# A minibinder against a Fluviicola DUF3630 family protein

The target is a DUF3630 family protein from Fluviicola.

Target sequence: MENPIKYSYKLRPGYGSDELLIELDGKDQPDELQTDLILILEQNGFKLTELKDIWQNDEWSFIFRSQQGVVLLSRDTVWDFFFLMGENNQADILKLDEILSKNPLFEKLNVNNSDYQ

Starting minibinder: MSLREQAEELAREVEAVVAEYGNDPDALEKMVGIARDKFRENARLKRELYDQGEFDLLRELSDAKKLVADTYRARKAQ

Co-folded model of the target and the binder:
């Protein structure tokens, strides 16, 4: 009855950093993950203000703005991974973590922060 | 530093990550993660390169990214 889990994500620090980011894996369905992420952000107060197809570096780059600031969504087409990061905006990353953790299509993976030291 | 110099430095940093970790099969996930973070930390540089039409430099950065991917796949196959 429940929708099957489609995607996974981690809330993790950057290597050598205290700043958190969300790293996402669309598994077999990265185009669907891209569409779902854009809709989720727009439904939760993030306005898409810029889209760039930087195909020369294998990247789709999406800039969203909220009342807190800027969030970057990036898709790398070499690895088919996604990330969400704030530009000096950790509050929005933590908000997005809570939103994704309640979405039945997403599985939050366990992270050992010491792995990023 | 010029945009060219910044792009070339990022490429060298990514290549250095491969040199440091790419021969250790237990470090391959770390190699990929650190390299991904270097590109993520340089998101503004990549957008500036795009806005300035520096597409050959973006391609050079893509080559460094593909070196990481190729190294990972080659070592995992062994």
């Amino acid at each position: 009855m429940e929708n099957p889990i489609k995607y996974s994500y981690k809330l993790r620090p950057g290597y050598g950093s205290d700043e958190l980011l969300i790293e996402l894996d669309g598994k077999d369905q990265p185009d669907e993950l891209q569409t779902d992420l854009i809709l989720i952000l727009e439904q939760n107060g993030f306005k898409l203000t810029e889209l760039k197809d930087i195909w020369q570096n294998d990247e789709w780059s999406f800039i969203f703005r909220s009342q807190q600031g800027v969030v970057l969504l990036s898709r790398d087409t070499v690895w088919d991974f996604f990330f969400l990061m704030g530009e000096n905006n950790q509050a929005d990353i933590l908000k997005l973590d809570e939103i994704l953790s309640k979405n039945p299509l997403f599985e939050k993976l366990n992270v050992n922060n010491s792995d990023y030291q | 530093m010029s945009l060219r110099e910044q792009a070339e430095e990022l490429a060298r940093e990514v290549e250095a990550v491969v040199a440091e970790y790419g021969n250790d099969p237990d470090a391959l996930e770390k190699m990929v993660g650190i390299a991904r973070d270097k590109f993520r930390e340089n998101a503004r540089l990549k957008r500036e390169l795009y806005d300035q039409g520096e597409f050959d430099l973006l391609r050079e950065l893509s080559d460094a990214k593909k070196l990481v991917a190729d190294t990972y796949r080659a070592r995992k196959a062994q």

All structures and binding effects described here come from computational prediction, and none from measurement.

## The target's Trp79 loop

What does Phe39Met, in the binder's second helix, do to the starting design?

Prediction: binding is improved. Phenylalanine only grazes the target's Asn57, whereas methionine packs against the target's Trp79, and binder Lys65 gains packing on Asn57. A flexible chain may fit against the indole more easily than a rigid ring does. This mutant becomes the baseline, the best design so far, on which the next mutation is made.

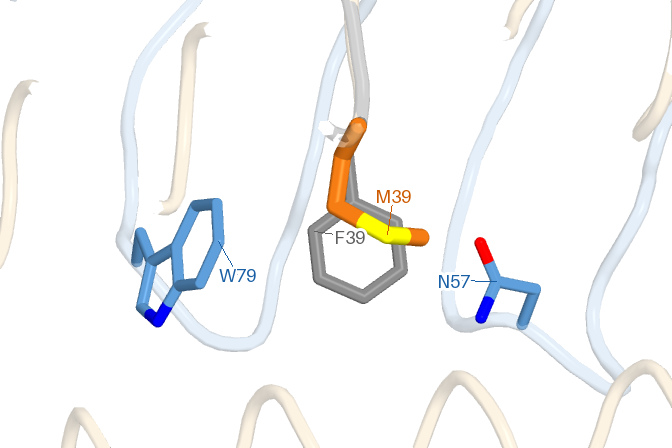
Phe39Met near Asn57 and Trp79, with the old side chain in gray, the new one in orange and target residues in blue. Throughout, dashed lines are the polar contacts of just the one model drawn; the text follows the consensus of the predictions, so the two can differ.

How does Ala69Leu, in the third helix, compare?

Prediction: binding is unchanged. Leucine rests on the target's Val78 and Trp79, which alanine hardly reaches, while binder Lys65 stops packing on Asp76. The added hydrophobic contact brings no net benefit, and Ala69 stays.

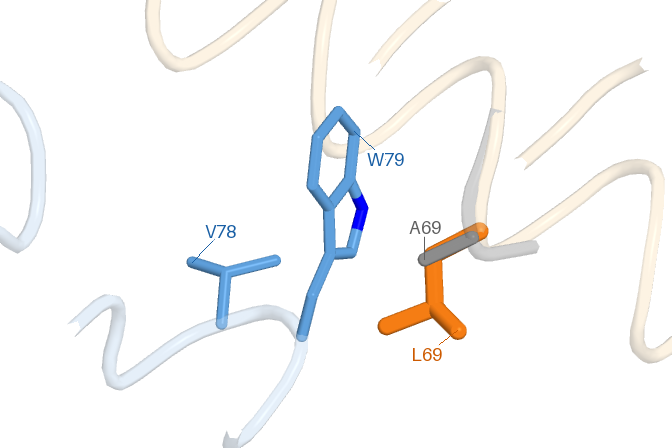
Ala69Leu beside the target's Val78 and Trp79.

## The target's strands and neighbouring loops

What follows from Lys46Tyr in the second helix?

Prediction: binding is sharply reduced. Lysine forms a salt bridge with the target's Glu59, and with tyrosine the complex cannot be modelled reliably. Replacing a flexible cation with a bulky neutral ring plausibly costs both charge pairing and fit, so Lys46 is retained.

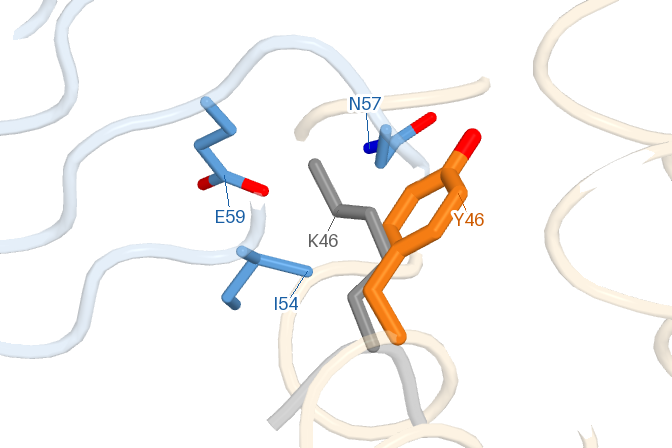
Lys46Tyr with the target's Ile54, Asn57 and Glu59.

What about Arg59Ile in the third helix?

Prediction: the mutant is level with the baseline. Isoleucine lies against the target's Gln56, as arginine does, which suggests that this contact needs no charge. The baseline keeps Arg59.

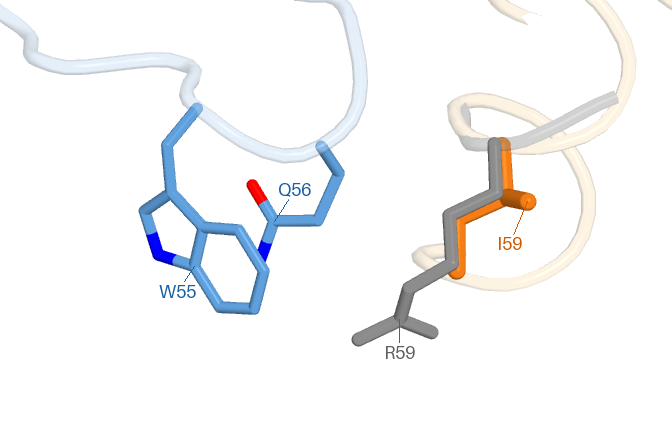
Arg59Ile next to the target's Trp55 and Gln56.

Does it matter which cation the second helix carries, as in Arg36Lys?

Prediction: the mutant outperforms the baseline in silico. Both side chains pack on the target's Trp79 and Phe81, but lysine also makes a salt bridge to Glu23, which arginine has in the starting design and lacks after Phe39Met. Binder Val68 also regains its contact with Trp79. Lysine's compact charged tip may reach the acid more easily from between the rings. Arg36Lys joins Phe39Met in the baseline.

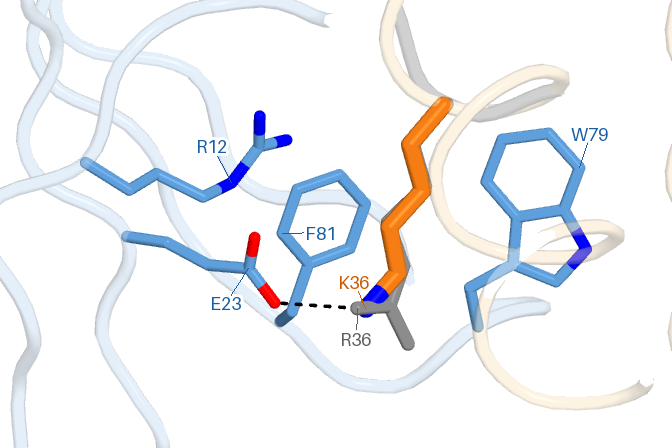
Arg36Lys among the target's Arg12, Glu23, Trp79 and Phe81.

How does the third helix respond to Lys65Val?

Prediction: binding is greatly reduced. Lysine hydrogen-bonds to the side chain and backbone of the target's Asn57, forms salt bridges with Asp58 and Asp76, and meets Trp79 through packing and a backbone hydrogen bond. Short, nonpolar valine holds no stable contact with the target. Binder Ala35 and Met39 also leave Trp79, and Lys36 loses Glu23. New packing elsewhere evidently cannot compensate, and the mutation is dropped.

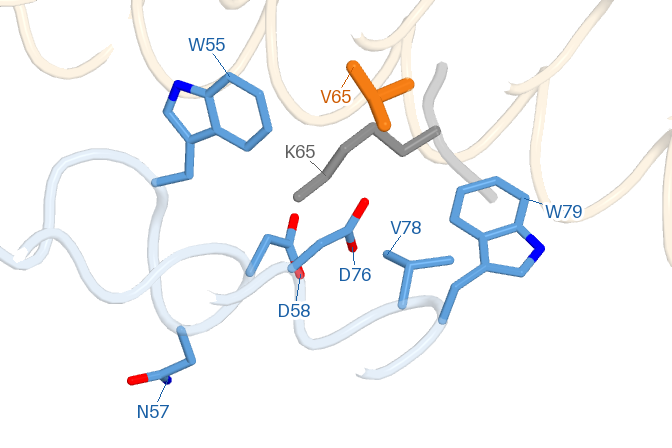
Lys65Val with the target's Asn57, Asp58, Asp76, Val78 and Trp79.

## The target's Tyr15 loop

What is the effect of Lys30Arg in the second helix?

Prediction: binding is essentially unchanged. Arginine preserves the packing on the target's Tyr15 and adds hydrogen bonds to the backbone of Asp115 and Gln117. These lie at the target chain's end, where mobility could make such bonds worth little. Lys30 remains.

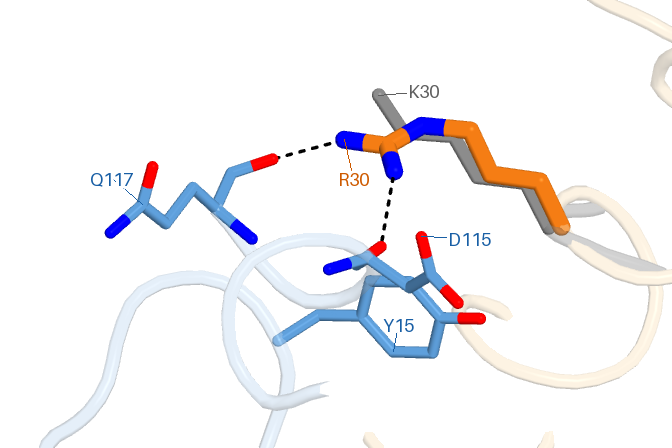
Lys30Arg near the target's Tyr15, Asp115 and Gln117.

And Ile34Val, a turn along the same helix?

Prediction: the mutant neither gains nor loses in silico. Valine is a methylene smaller but still packs on the target's Tyr15, so either branched hydrophobe appears adequate. Ile34 is kept.

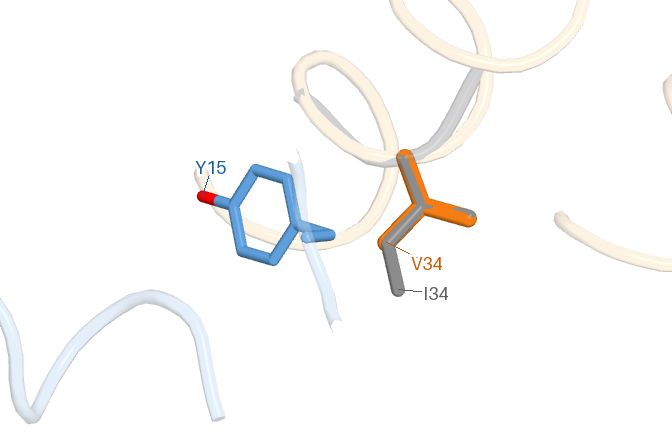
Ile34Val against the target's Tyr15.

## Around the target's Asn57 and Asp58

What happens with Lys66Arg in the third helix?

Prediction: binding stays about the same. Arginine maintains the contact with the target's Val78 and adds a salt bridge to Asp58. That acid already pairs with binder Lys65, so another partner may add little. Lys65 also loses its packing on Asp76, as it does in the two preceding mutants without evident cost. The baseline stands.

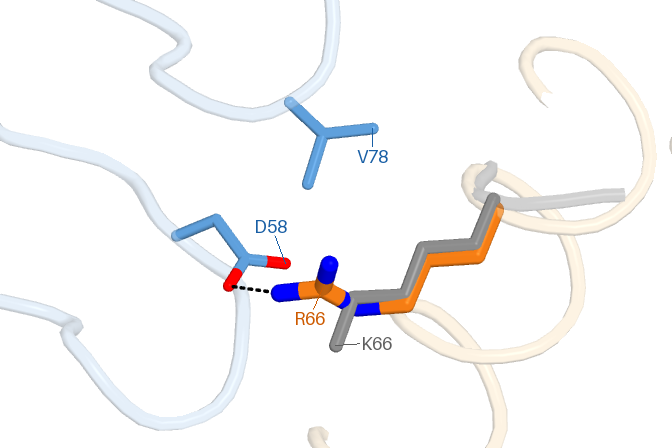
Lys66Arg with the target's Asp58 and Val78.

How does Leu58Met, earlier in that helix, fare?

Prediction: the mutation weakens binding in the model. Leucine packs on the target's Ile54, Gln56 and Asn57, with a backbone hydrogen bond to Asn57. Methionine keeps Ile54 and Gln56 but lets go of Asn57. Although binder Ser62 picks up a backbone hydrogen bond to Asn57, Lys65 loses its salt bridge with Asp58. Leucine's branched shape may seat this loop better, and it stays.

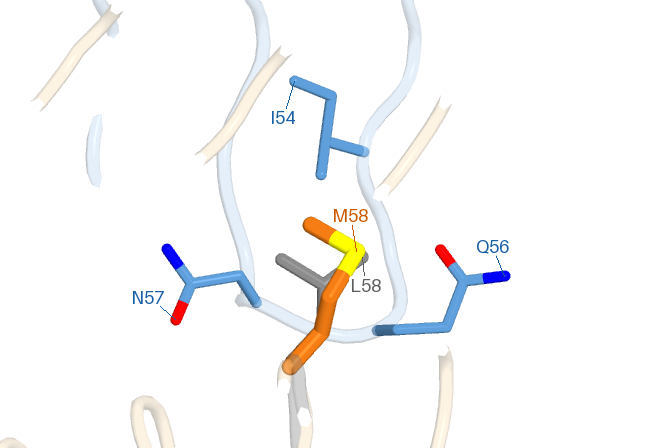
Leu58Met beside the target's Ile54, Gln56 and Asn57.

What does a neutral polar side chain do in Lys65Asn?

Prediction: the mutant underperforms badly in silico. Asparagine hydrogen-bonds to the target's Asp76 and Trp79, but lysine's salt bridges and its hold on Asn57 disappear. As with valine, binder Ala35 and Met39 come away from Trp79. Polarity without length and positive charge seems insufficient, and Lys65 is retained.

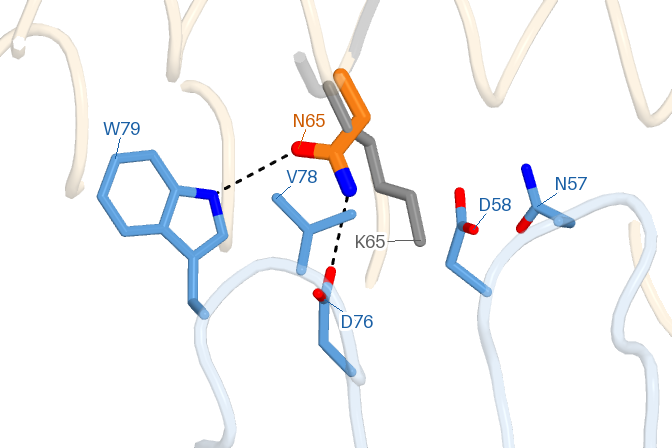
Lys65Asn among the target's Asn57, Asp58, Asp76, Val78 and Trp79.

## The target's sheet and its flanking loops

In the second helix, what comes of Arg40Trp?

Prediction: binding is much reduced. Tryptophan packs on the same target residues as arginine, Leu21, Phe83 and Met85, so the local contacts do not explain the size of the loss. Farther away, binder Leu58 loses its backbone hydrogen bond to Asn57 and Val68 leaves Trp79, hinting that the rigid ring shifts the binder. The mutation is discarded.

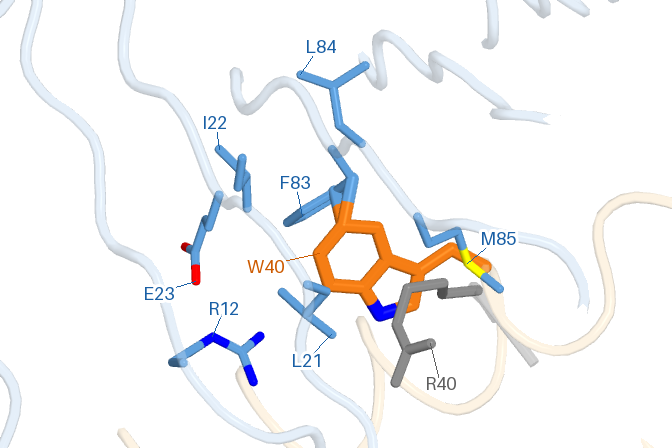
Arg40Trp over the target's Leu21, Phe83 and Met85.

Back in the third helix, what does Leu58Thr do?

Prediction: binding falls steeply in silico. Threonine gives up leucine's contacts with the target's Ile54, Gln56 and Asn57 and merely brushes Trp55. Binder Arg59 loses Gln56, and Lys65 loses some of its hold on Asn57. This shorter, more polar side chain probably cannot support the loop, so Leu58 remains.

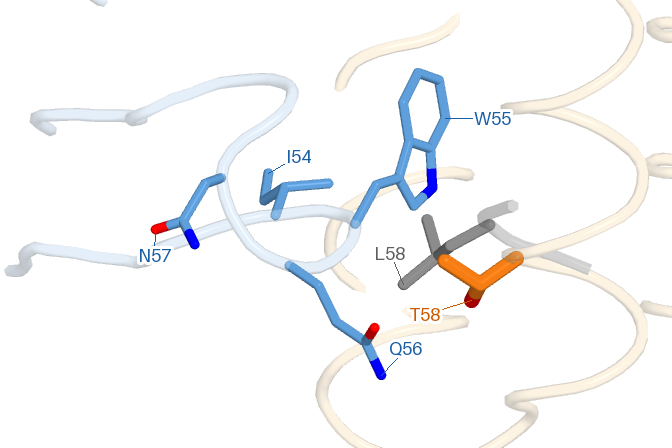
Leu58Thr with the target's Ile54, Trp55, Gln56 and Asn57.

How does a ring behave at that position, in Leu58His?

Prediction: binding is strongly reduced. No dependable bound arrangement emerges, so histidine's contacts are unknown. Taken with methionine and threonine, the result suggests that the target's Ile54, Gln56 and Asn57 favor both leucine's shape and its nonpolar surface. The baseline is unaltered.

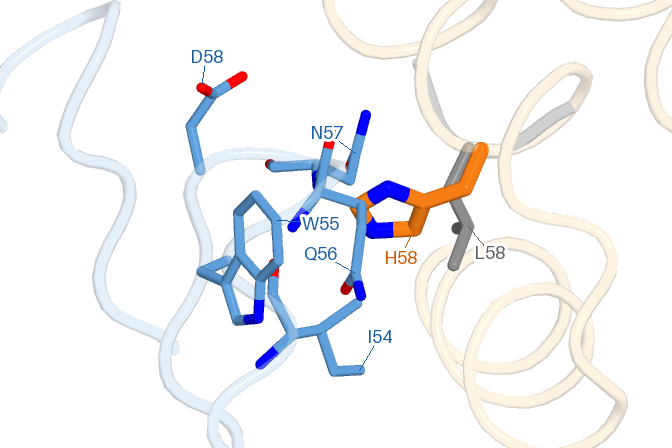
Leu58His laid onto the baseline's pose, with target residues Ile54 through Asp58.

What about the neighbouring binder position, with Arg59Leu?

Prediction: there is no appreciable change in binding. Leucine packs on the target's Gln56, like arginine and isoleucine. Binder Leu58 and Lys65 each give up hydrogen bonding to Asn57, while Lys65 gains packing on Val78, so losing such bonds is not always costly. Arg59 stays.

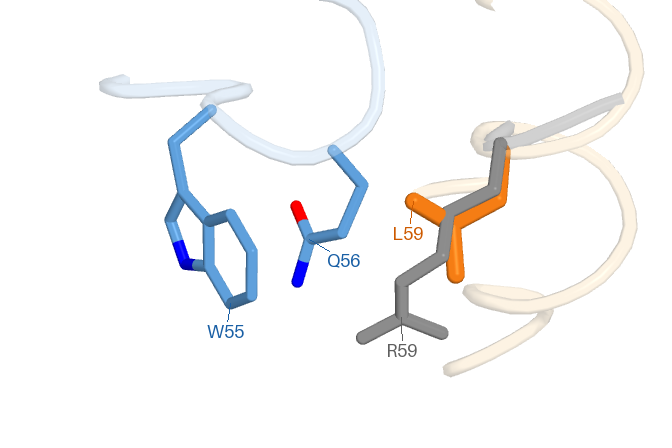
Arg59Leu near the target's Trp55 and Gln56.

What results from Ala35Met in the second helix?

Prediction: the mutant underperforms the baseline in silico. Methionine touches the target's Trp79, as alanine does, and binder Val32, Ala69 and Tyr72 now reach that ring too. However, Met39 loses it, and Lys65 loses a hydrogen bond to Asn57. The larger side chain may displace Trp79 from a better arrangement, and Ala35 is kept.

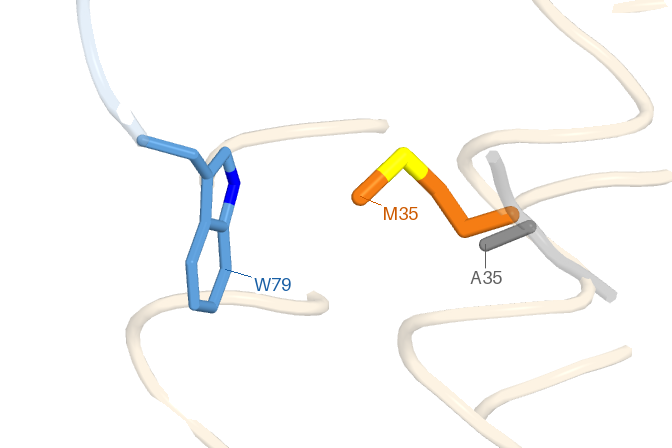
Ala35Met beside the target's Trp79.

What does reversing a charge in the third helix, with Lys65Glu, do?

Prediction: binding is severely reduced. The model finds no credible docking for this mutant. Glutamate would put a negative charge where lysine pairs with the target's Asp58 and Asp76, so repulsion probably compounds the loss of the salt bridges. The mutation is not carried forward.

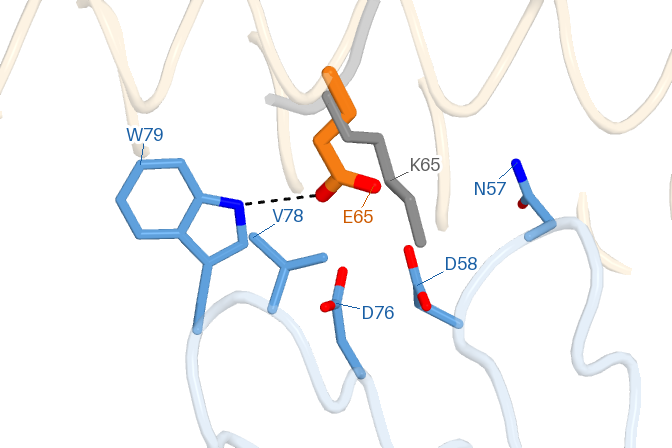
Lys65Glu with the target's Asn57, Asp58, Asp76, Val78 and Trp79.

## What the target wants from a binder

The best design carries Arg36Lys/Phe39Met. It far outperforms the starting design in silico, and its interface is predicted with confidence.

Final minibinder: MSLREQAEELAREVEAVVAEYGNDPDALEKMVGIAKDKMRENARLKRELYDQGEFDLLRELSDAKKLVADTYRARKAQ

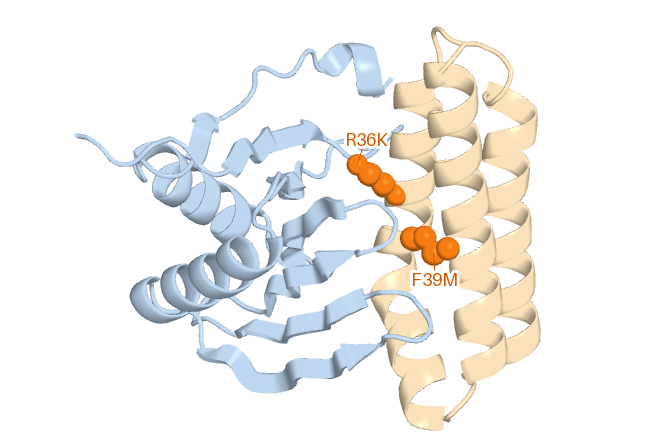
The final complex, with the target in pale blue, the binder in pale orange and the side chains that differ from the start as orange spheres.

The predictions favor long cations facing the target's acids: binder Lys65 at Asp58 and Asp76, Lys46 at Glu59, and Lys36 at Glu23. They favor leucine at binder position 58, against the target's Ile54, Gln56 and Asn57, and arginine over tryptophan at position 40, across Leu21, Phe83 and Met85. Around the target's Trp79, they prefer flexible Met39 with small Ala35.

Binder Asp37, Arg44, Arg47 and Asp51 also form modelled salt bridges, with the target's Arg12, Glu87, Glu50 and Lys52 respectively, though no mutant tests them. Binder positions 30, 34, 59, 66 and 69 tolerate the substitutions tried, and extra contacts there bring no predicted gain.

The predictions argue against a short neutral or an acidic residue at binder position 65, the bulky aromatics tried at 40 and 46, polar or unbranched replacements for Leu58, and added bulk at 35.